# Fitting a helical minibinder to a RidA family protein

How can a binder grip a surface that offers little to hold? This site on a RidA family protein centres on an alanine-rich helix, with charged side chains at its edge and in neighbouring loops. A binder must cover the low, nonpolar patch while accommodating charges that are otherwise surrounded by water.

Target sequence: MNKQHSTGIAEHVGRYADAVEAPAGSRWLYTAGTPGMRADGTLPSDITGQTELAWSNIMTALDKAGMTAADIVKMTHYLVNPADLAACVAVRSRVLGELRPASMLMVVAALPRPDFLVEVEVVAARAAT

Starting minibinder, 63 residues: NRFEREYGALERLAKYLIDAASKAFKKAAASGDKEDWEYYYRLMEALYDTNERMARLRREAAQ

Modelled complex:
């Protein structure tokens, strides 16, 4: 089981774990930076739609690896507009429910395409059988 | 039903808070005023609380 550790910081900032420790011998999944893109290469125009699709694409990767959102140890959100933070975290909360991976969220100068409003990447770990 | 009414009210509140926080951020970034930033942070805290209540209702409805 992945184990959460508190440093006392996250409670002042947001809803995530300060740290998550994976057990020895875990198998690992690393996703690429994942945009809110459909399989046909198109994107919704709005931050909520893009964040939803980015998480849907992440969930597909987890499912193919035999994992669930409960196996996420760390998530990183990359935004290009700081005013989009509220909408982005609302989608994140809906997708994760009460799950609290370790989290980074940052606003960057640009993403690889001008129509990307957000990218998400996760690291997941599940104990070996 | 009760879940749909209660959850729907929280969804409307969350949508309001998202929009209000976006506007509050833009105002605070333009003004630089401490009070404008504090208002933005209060809206974000309310949004986090709203999302947590919605998550709890989803879990309760799933049992």
């Amino acid at each position: 089981m992945n184990k959460q550790h508190s440093t006392g910081i996250a409670e002042h900032v947001g809803r995530y774990a300060d740290a998550v420790e994976a057990p020895a011998g875990s198998r690992w999944l690393y996703t690429a930076g994942t945009p809110g893109m459909r399989a046909d290469g198109t994107l919704p125009s709005d931050i909520t739609g893009q964040t939803e699709l980015a998480w849907s694409n992440i969930m597909t990767a987890l499912d193919k690896a035999g994992m669930t959102a409960a196996d996420i140890v760390k998530m990183t959100h990359y935004l290009v507009n700081p005013a989009d933070l509220a909408a982005c975290v609302a989608v994140r909360s809906r997708v994760l429910g009460e799950l609290r991976p370790a989290s980074m969220l940052m606003v960057v100068a640009a993403l690889p395409r001008p129509d990307f409003l957000v990218e998400v990447e996760v690291v997941a770990a599940r104990a070996a059988t | 039903n009760r879940f749909e009414r209660e959850y729907g009210a929280l969804e409307r509140l969350a949508k309001y808070l998202i929009d209000a926080a976006s506007k509050a951020f833009k105002k605070a970034a333009a003004s630089g005023d401490k009070e404008d930033w504090e208002y933005y942070y209060r809206l974000m805290e309310a949004l986090y609380d709203t999302n947590e209540r919605m998550a709890r209702l989803r879990r309760e409805a799933a049992q």

The binder meets the site with two helices. Each trial makes a replacement in the incumbent, the best design so far. All structures and effects on binding here are computed predictions, not measurements.

## Trial 1: S22L

Q: Binder Ser22, on the first helix, only grazes target Ala83. What does leucine do here?

A: It is expected to hurt, so serine stays. The variant cannot be placed reliably on the target, perhaps because leucine needs more room.

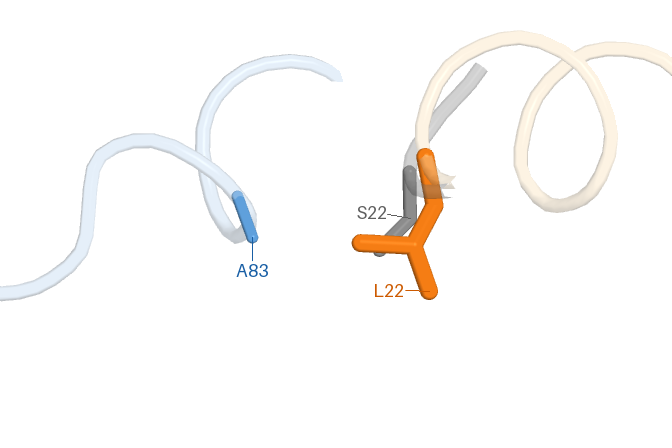
S22L beside target Ala83, with the old side chain gray, the new one orange and the target residue blue. These views use one predicted model apiece and draw its polar contacts as dashes; some don't hold up in repeat predictions, and the text doesn't count them.

## Trial 2: K26R

Q: Binder Lys26 rests against target Ala83. How does arginine compare?

A: It scores about level with the incumbent and is not adopted. Arginine keeps both the positive charge and the Ala83 contact.

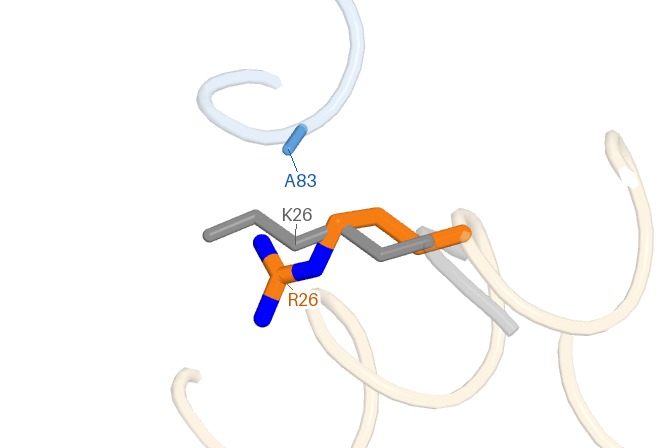
K26R with target Ala83.

## Trial 3: K26V

Q: What if the same lysine against target Ala83 becomes a short, uncharged valine?

A: Little change is expected, and lysine remains. Valine hardly reaches Ala83, and binder Glu52 loses its packing against target Arg15. Neither length nor charge seems critical at position 26.

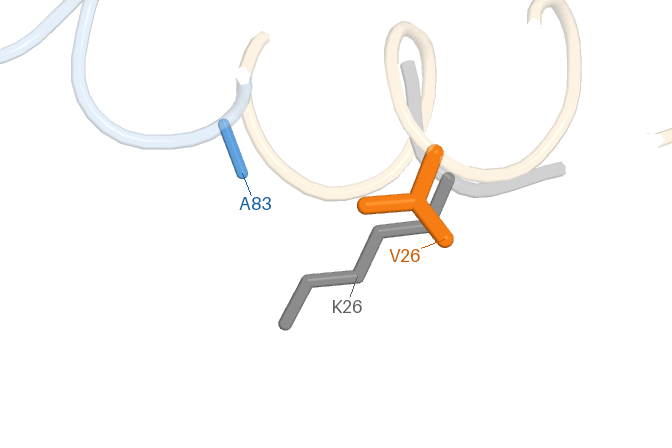
K26V with target Ala83.

## Trial 4: D49L

Q: Binder Asp49, on the second helix, forms a salt bridge with target Arg15. How does leucine fare?

A: This replacement scores below the incumbent and is dropped. No dependable binding arrangement emerges, probably because leucine, though similarly branched, cannot pair with arginine's charge.

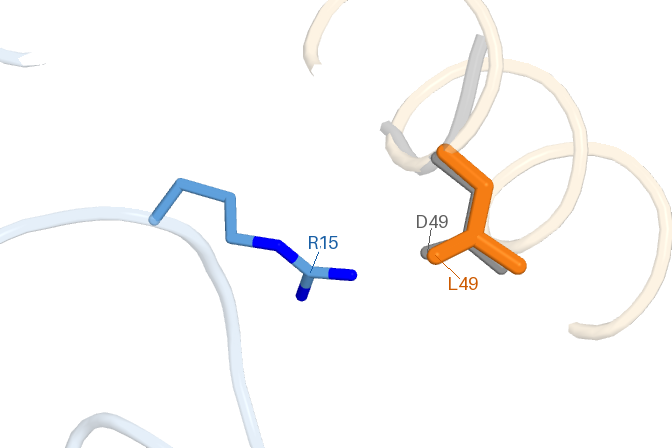
D49L overlaid on the earlier design's pose, with target Arg15.

## Trial 5: E52K

Q: Binder Glu52 lies against target Arg15 and forms salt bridges with it and target Arg100. What follows from lysine?

A: The reversal is expected to hurt, and glutamate stays. The binder's placement becomes uncertain, plausibly because both arginines repel lysine.

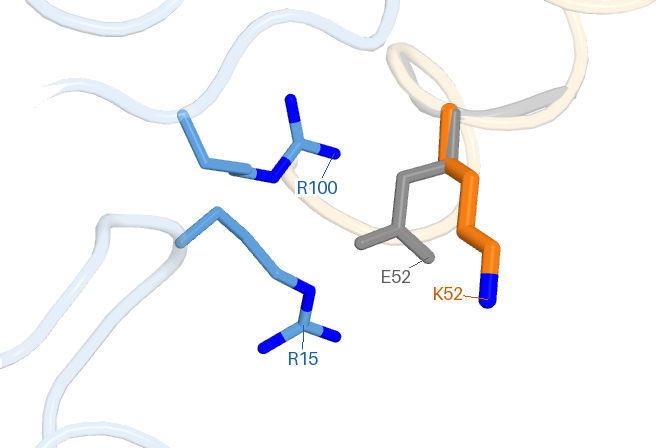
E52K overlaid on the earlier design's pose, with target Arg15 and Arg100.

## Trial 6: I18V

Q: On the first helix, binder Ile18 covers target Ala86, Ala87 and Ala90. What happens with valine, one carbon smaller?

A: Valine scores above isoleucine, giving a new incumbent. It keeps Ala86 and Ala87 but gives up Ala90. The contacts alone do not explain the gain, though a smaller side chain may seat more easily.

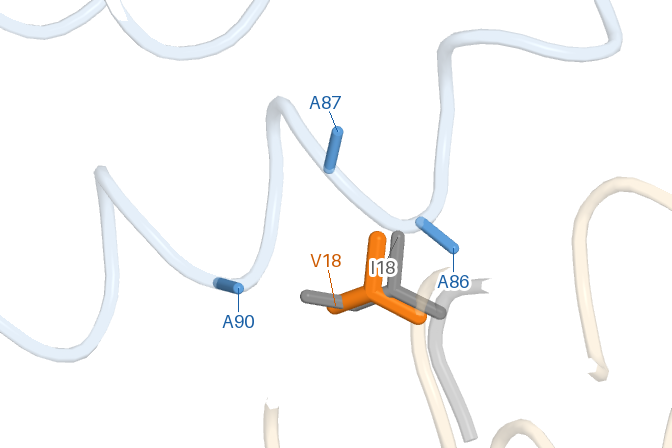
I18V with target Ala86, Ala87 and Ala90.

## Trial 7: A55E

Q: Binder Ala55, on the second helix, sits against Gly97 in a target loop. How does glutamate do?

A: It scores below alanine, which stays. The Gly97 contact persists, so the cause is unclear; repulsion from nearby target Glu98 is one possibility.

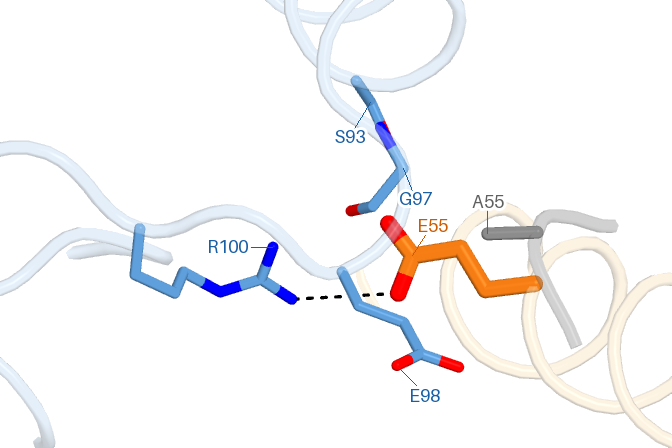
A55E with target Ser93, Gly97, Glu98 and Arg100.

## Trial 8: R59H

Q: A turn further along, binder Arg59 leans on target Glu98 and forms a salt bridge with it. What does histidine change?

A: Histidine is expected to hurt and is set aside. It holds no lasting target contact, and binder Glu52 loses its packing against target Arg15. Shorter and mostly neutral, histidine probably cannot sustain the charge pair.

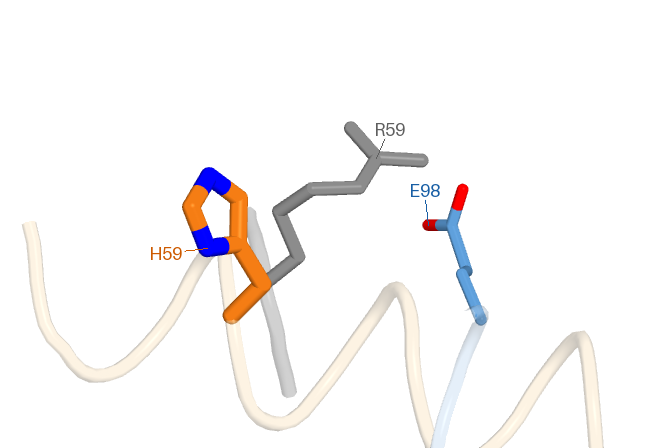
R59H with target Glu98.

## Trial 9: F25Y

Q: Binder Phe25, on the first helix, lies over target Pro82 and Ala83. What comes of adding a hydroxyl to make tyrosine?

A: The replacement is expected to help and joins the incumbent. The ring touches the same residues, leaving the gain unexplained, although a hydroxyl may suit a partly exposed position.

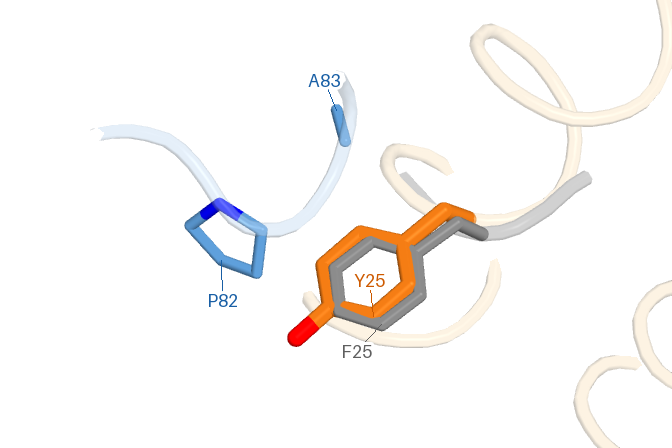
F25Y with target Pro82 and Ala83.

## Trial 10: A21I

Q: Binder Ala21, also on the first helix, just brushes target Ala86. How does isoleucine compare?

A: It scores far below the incumbent, so alanine remains. Isoleucine presses against Ala86, but binder Ser22 loses a hydrogen bond that the incumbent makes to the backbone of target Ala83. The added bulk may wedge the surfaces apart.

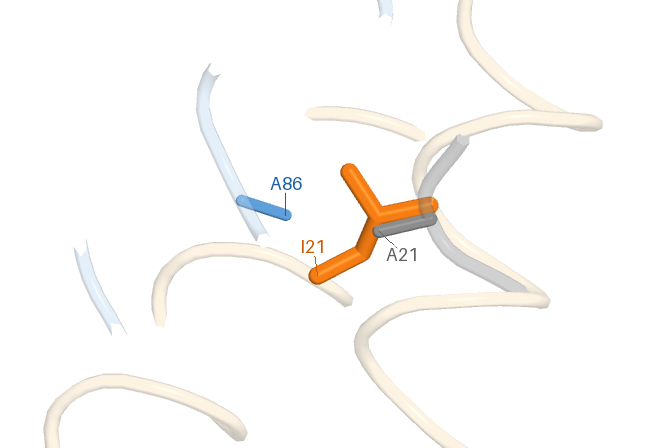
A21I with target Ala86.

## Trial 11: S22A

Q: Binder Ser22 hydrogen-bonds to the backbone of target Ala83. What happens with alanine?

A: The two score about the same, and serine is retained. Alanine only skims Ala83 and has no hydroxyl, suggesting that the bond itself contributes little.

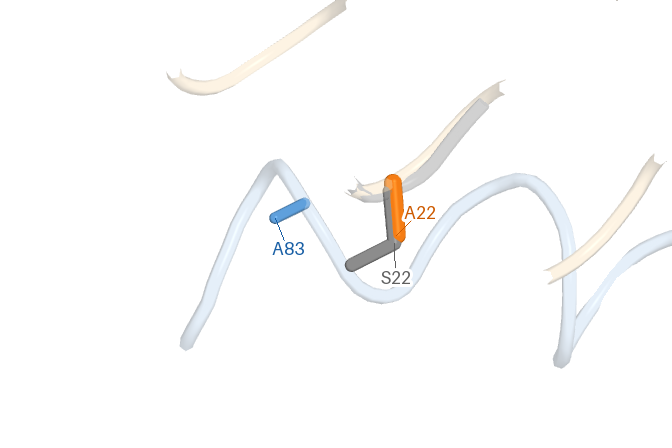
S22A with target Ala83.

## Trial 12: R58W

Q: Binder Arg58, late in the second helix, lightly touches target Ser93, Arg94 and Gly97. What does tryptophan do?

A: It is expected to hurt, and arginine stays. The rigid ring finds no consistent target contact, perhaps because it adapts to this edge less readily than a flexible chain.

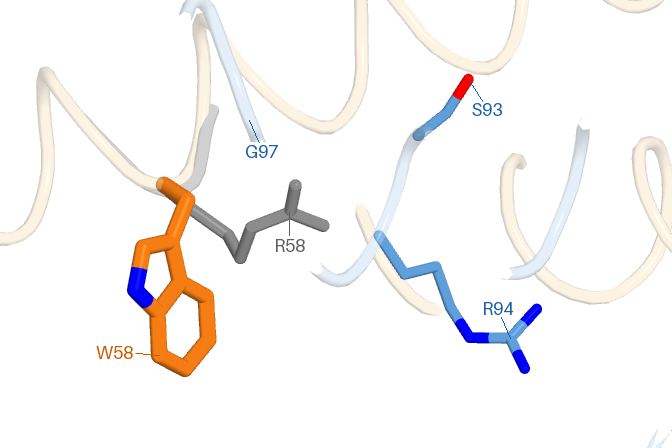
R58W with target Ser93, Arg94 and Gly97.

## Trial 13: L47M

Q: Binder Leu47 meets target Ala86 from the second helix. How does unbranched methionine fare?

A: Methionine scores below leucine and is not kept. It reaches target Ala86, Val89 and Ala90, but binder Asn51 loses a hydrogen bond to target Ser93. The longer reach may disturb the neighbouring fit.

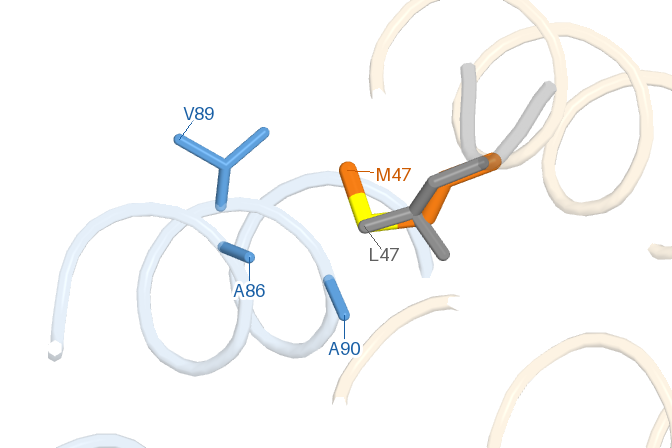
L47M with target Ala86, Val89 and Ala90.

## Trial 14: S22Y

Q: What if tyrosine replaces binder Ser22, which bonds to the backbone of target Ala83?

A: This is expected to hurt greatly, so serine remains. The modelled complex has no reliable arrangement. With leucine also unfavorable and alanine tolerated, size is the likely limit.

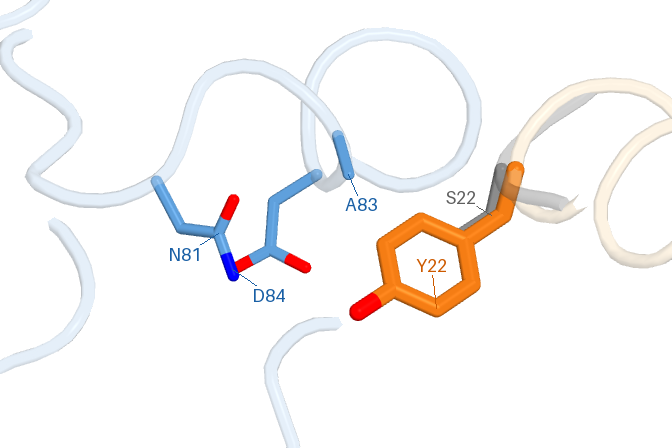
S22Y overlaid on the earlier design's pose, with target Asn81, Ala83 and Asp84.

## Trial 15: A14E

Q: Binder Ala14, on the first helix, has no consistent contact with the target. What does glutamate do here?

A: The variant scores above the incumbent and takes its place. Glu14 lies against target Ala90 and forms a salt bridge with target Arg94, the likely source of the gain. At target Ser93, binder Arg58 gains a hydrogen bond to the backbone, while binder Asn51 loses its bond.

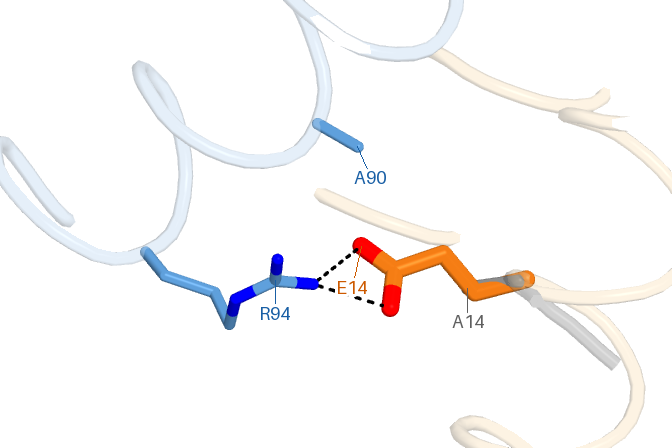
A14E with target Ala90 and Arg94.

## Trial 16: E14K

Q: Binder Glu14 now touches target Ala90 and pairs with target Arg94. How does lysine compare?

A: Lysine scores far below glutamate, which is kept. The binder can no longer be positioned with confidence. Repulsion from Arg94 would fit the pattern here, with the acid ahead of both alanine and the base.

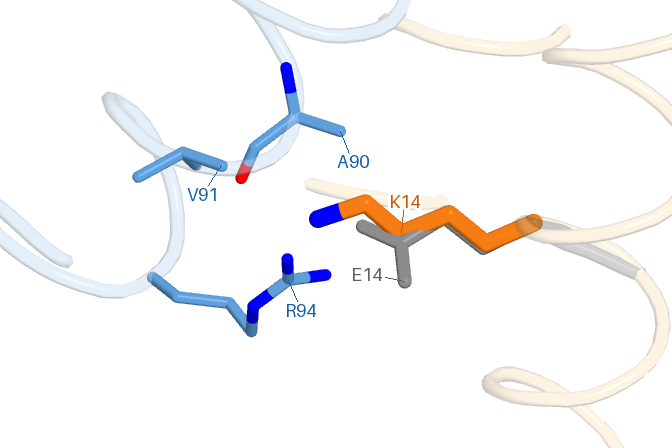
E14K overlaid on the earlier design's pose, with target Ala90, Val91 and Arg94.

## Trial 17: Y40I

Q: Binder Tyr40, on the second helix, makes glancing contact with target Leu85. What follows from isoleucine?

A: It is expected to hurt, and tyrosine stays. Ile40 has no stable target contact. Binder Tyr25 and Met44 newly reach target Leu85 and Val89, respectively, while binder Arg58 loses its bond to target Ser93. The binder may be settling differently.

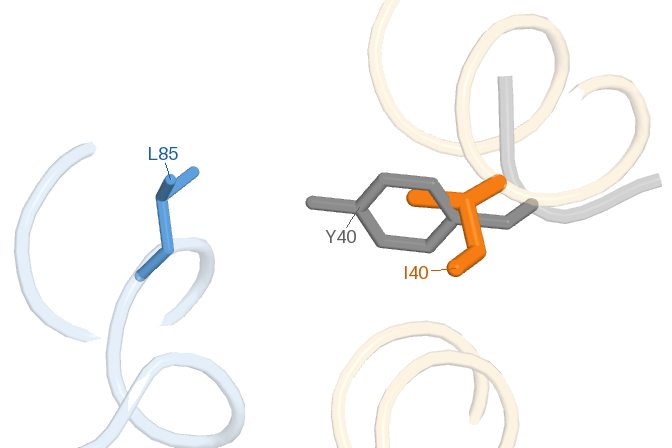
Y40I with target Leu85.

## Trial 18: Y40L

Q: And if binder Tyr40, at the fringe of target Leu85, becomes leucine?

A: Leucine scores below the incumbent, which stands. It too lacks a lasting target contact, and binder Arg58 again loses its bond to target Ser93. Tyrosine may support the interface indirectly in a way neither aliphatic side chain can.

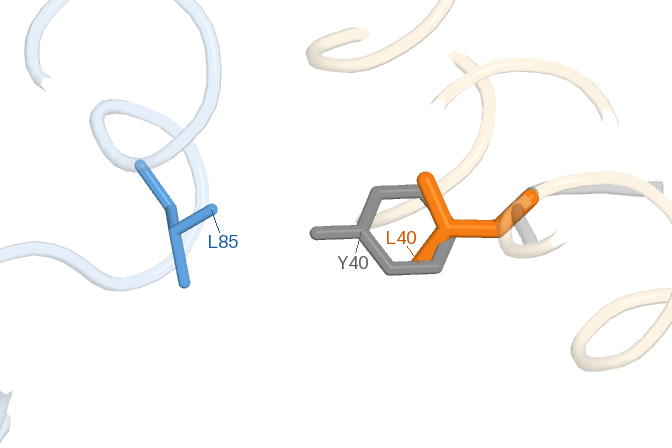
Y40L with target Leu85.

## What this target wants from a binder

The best design carries A14E/I18V/F25Y and scores far above the start, with a confidently predicted interface.

Final sequence: NRFEREYGALERLEKYLVDAASKAYKKAAASGDKEDWEYYYRLMEALYDTNERMARLRREAAQ

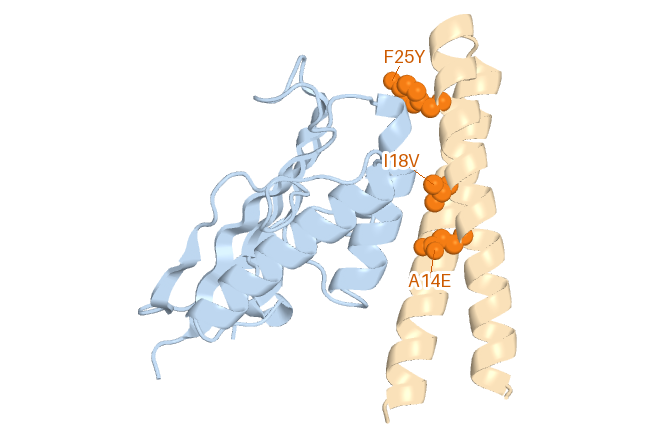
The final complex, with the target pale blue, the binder pale orange and the side chains of A14E/I18V/F25Y as orange spheres.

Over the target's alanine-rich helix, the predictions favor a close, uncrowded fit: valine at binder position 18, tyrosine at 25, leucine at 47 and small residues at 21 and 22. Binder Met44 and Tyr48 add packing but are untested, while position 26 tolerates varied side chains.

Around that patch, they favor complementary charges. Binder Glu14 pairs with target Arg94, and binder Arg59 with target Glu98. Binder Asp49, Glu52 and the untested Glu45 surround target Arg15, with Glu52 also reaching target Arg100.

The predictions also favor keeping binder Tyr40, Ala55 and Arg58, and avoiding bulk at 21 or 22, positive charge at 14 or 52, and loss of charge at 49 or 59. On this surface, fit and charge appear to be better guides than the amount of contact.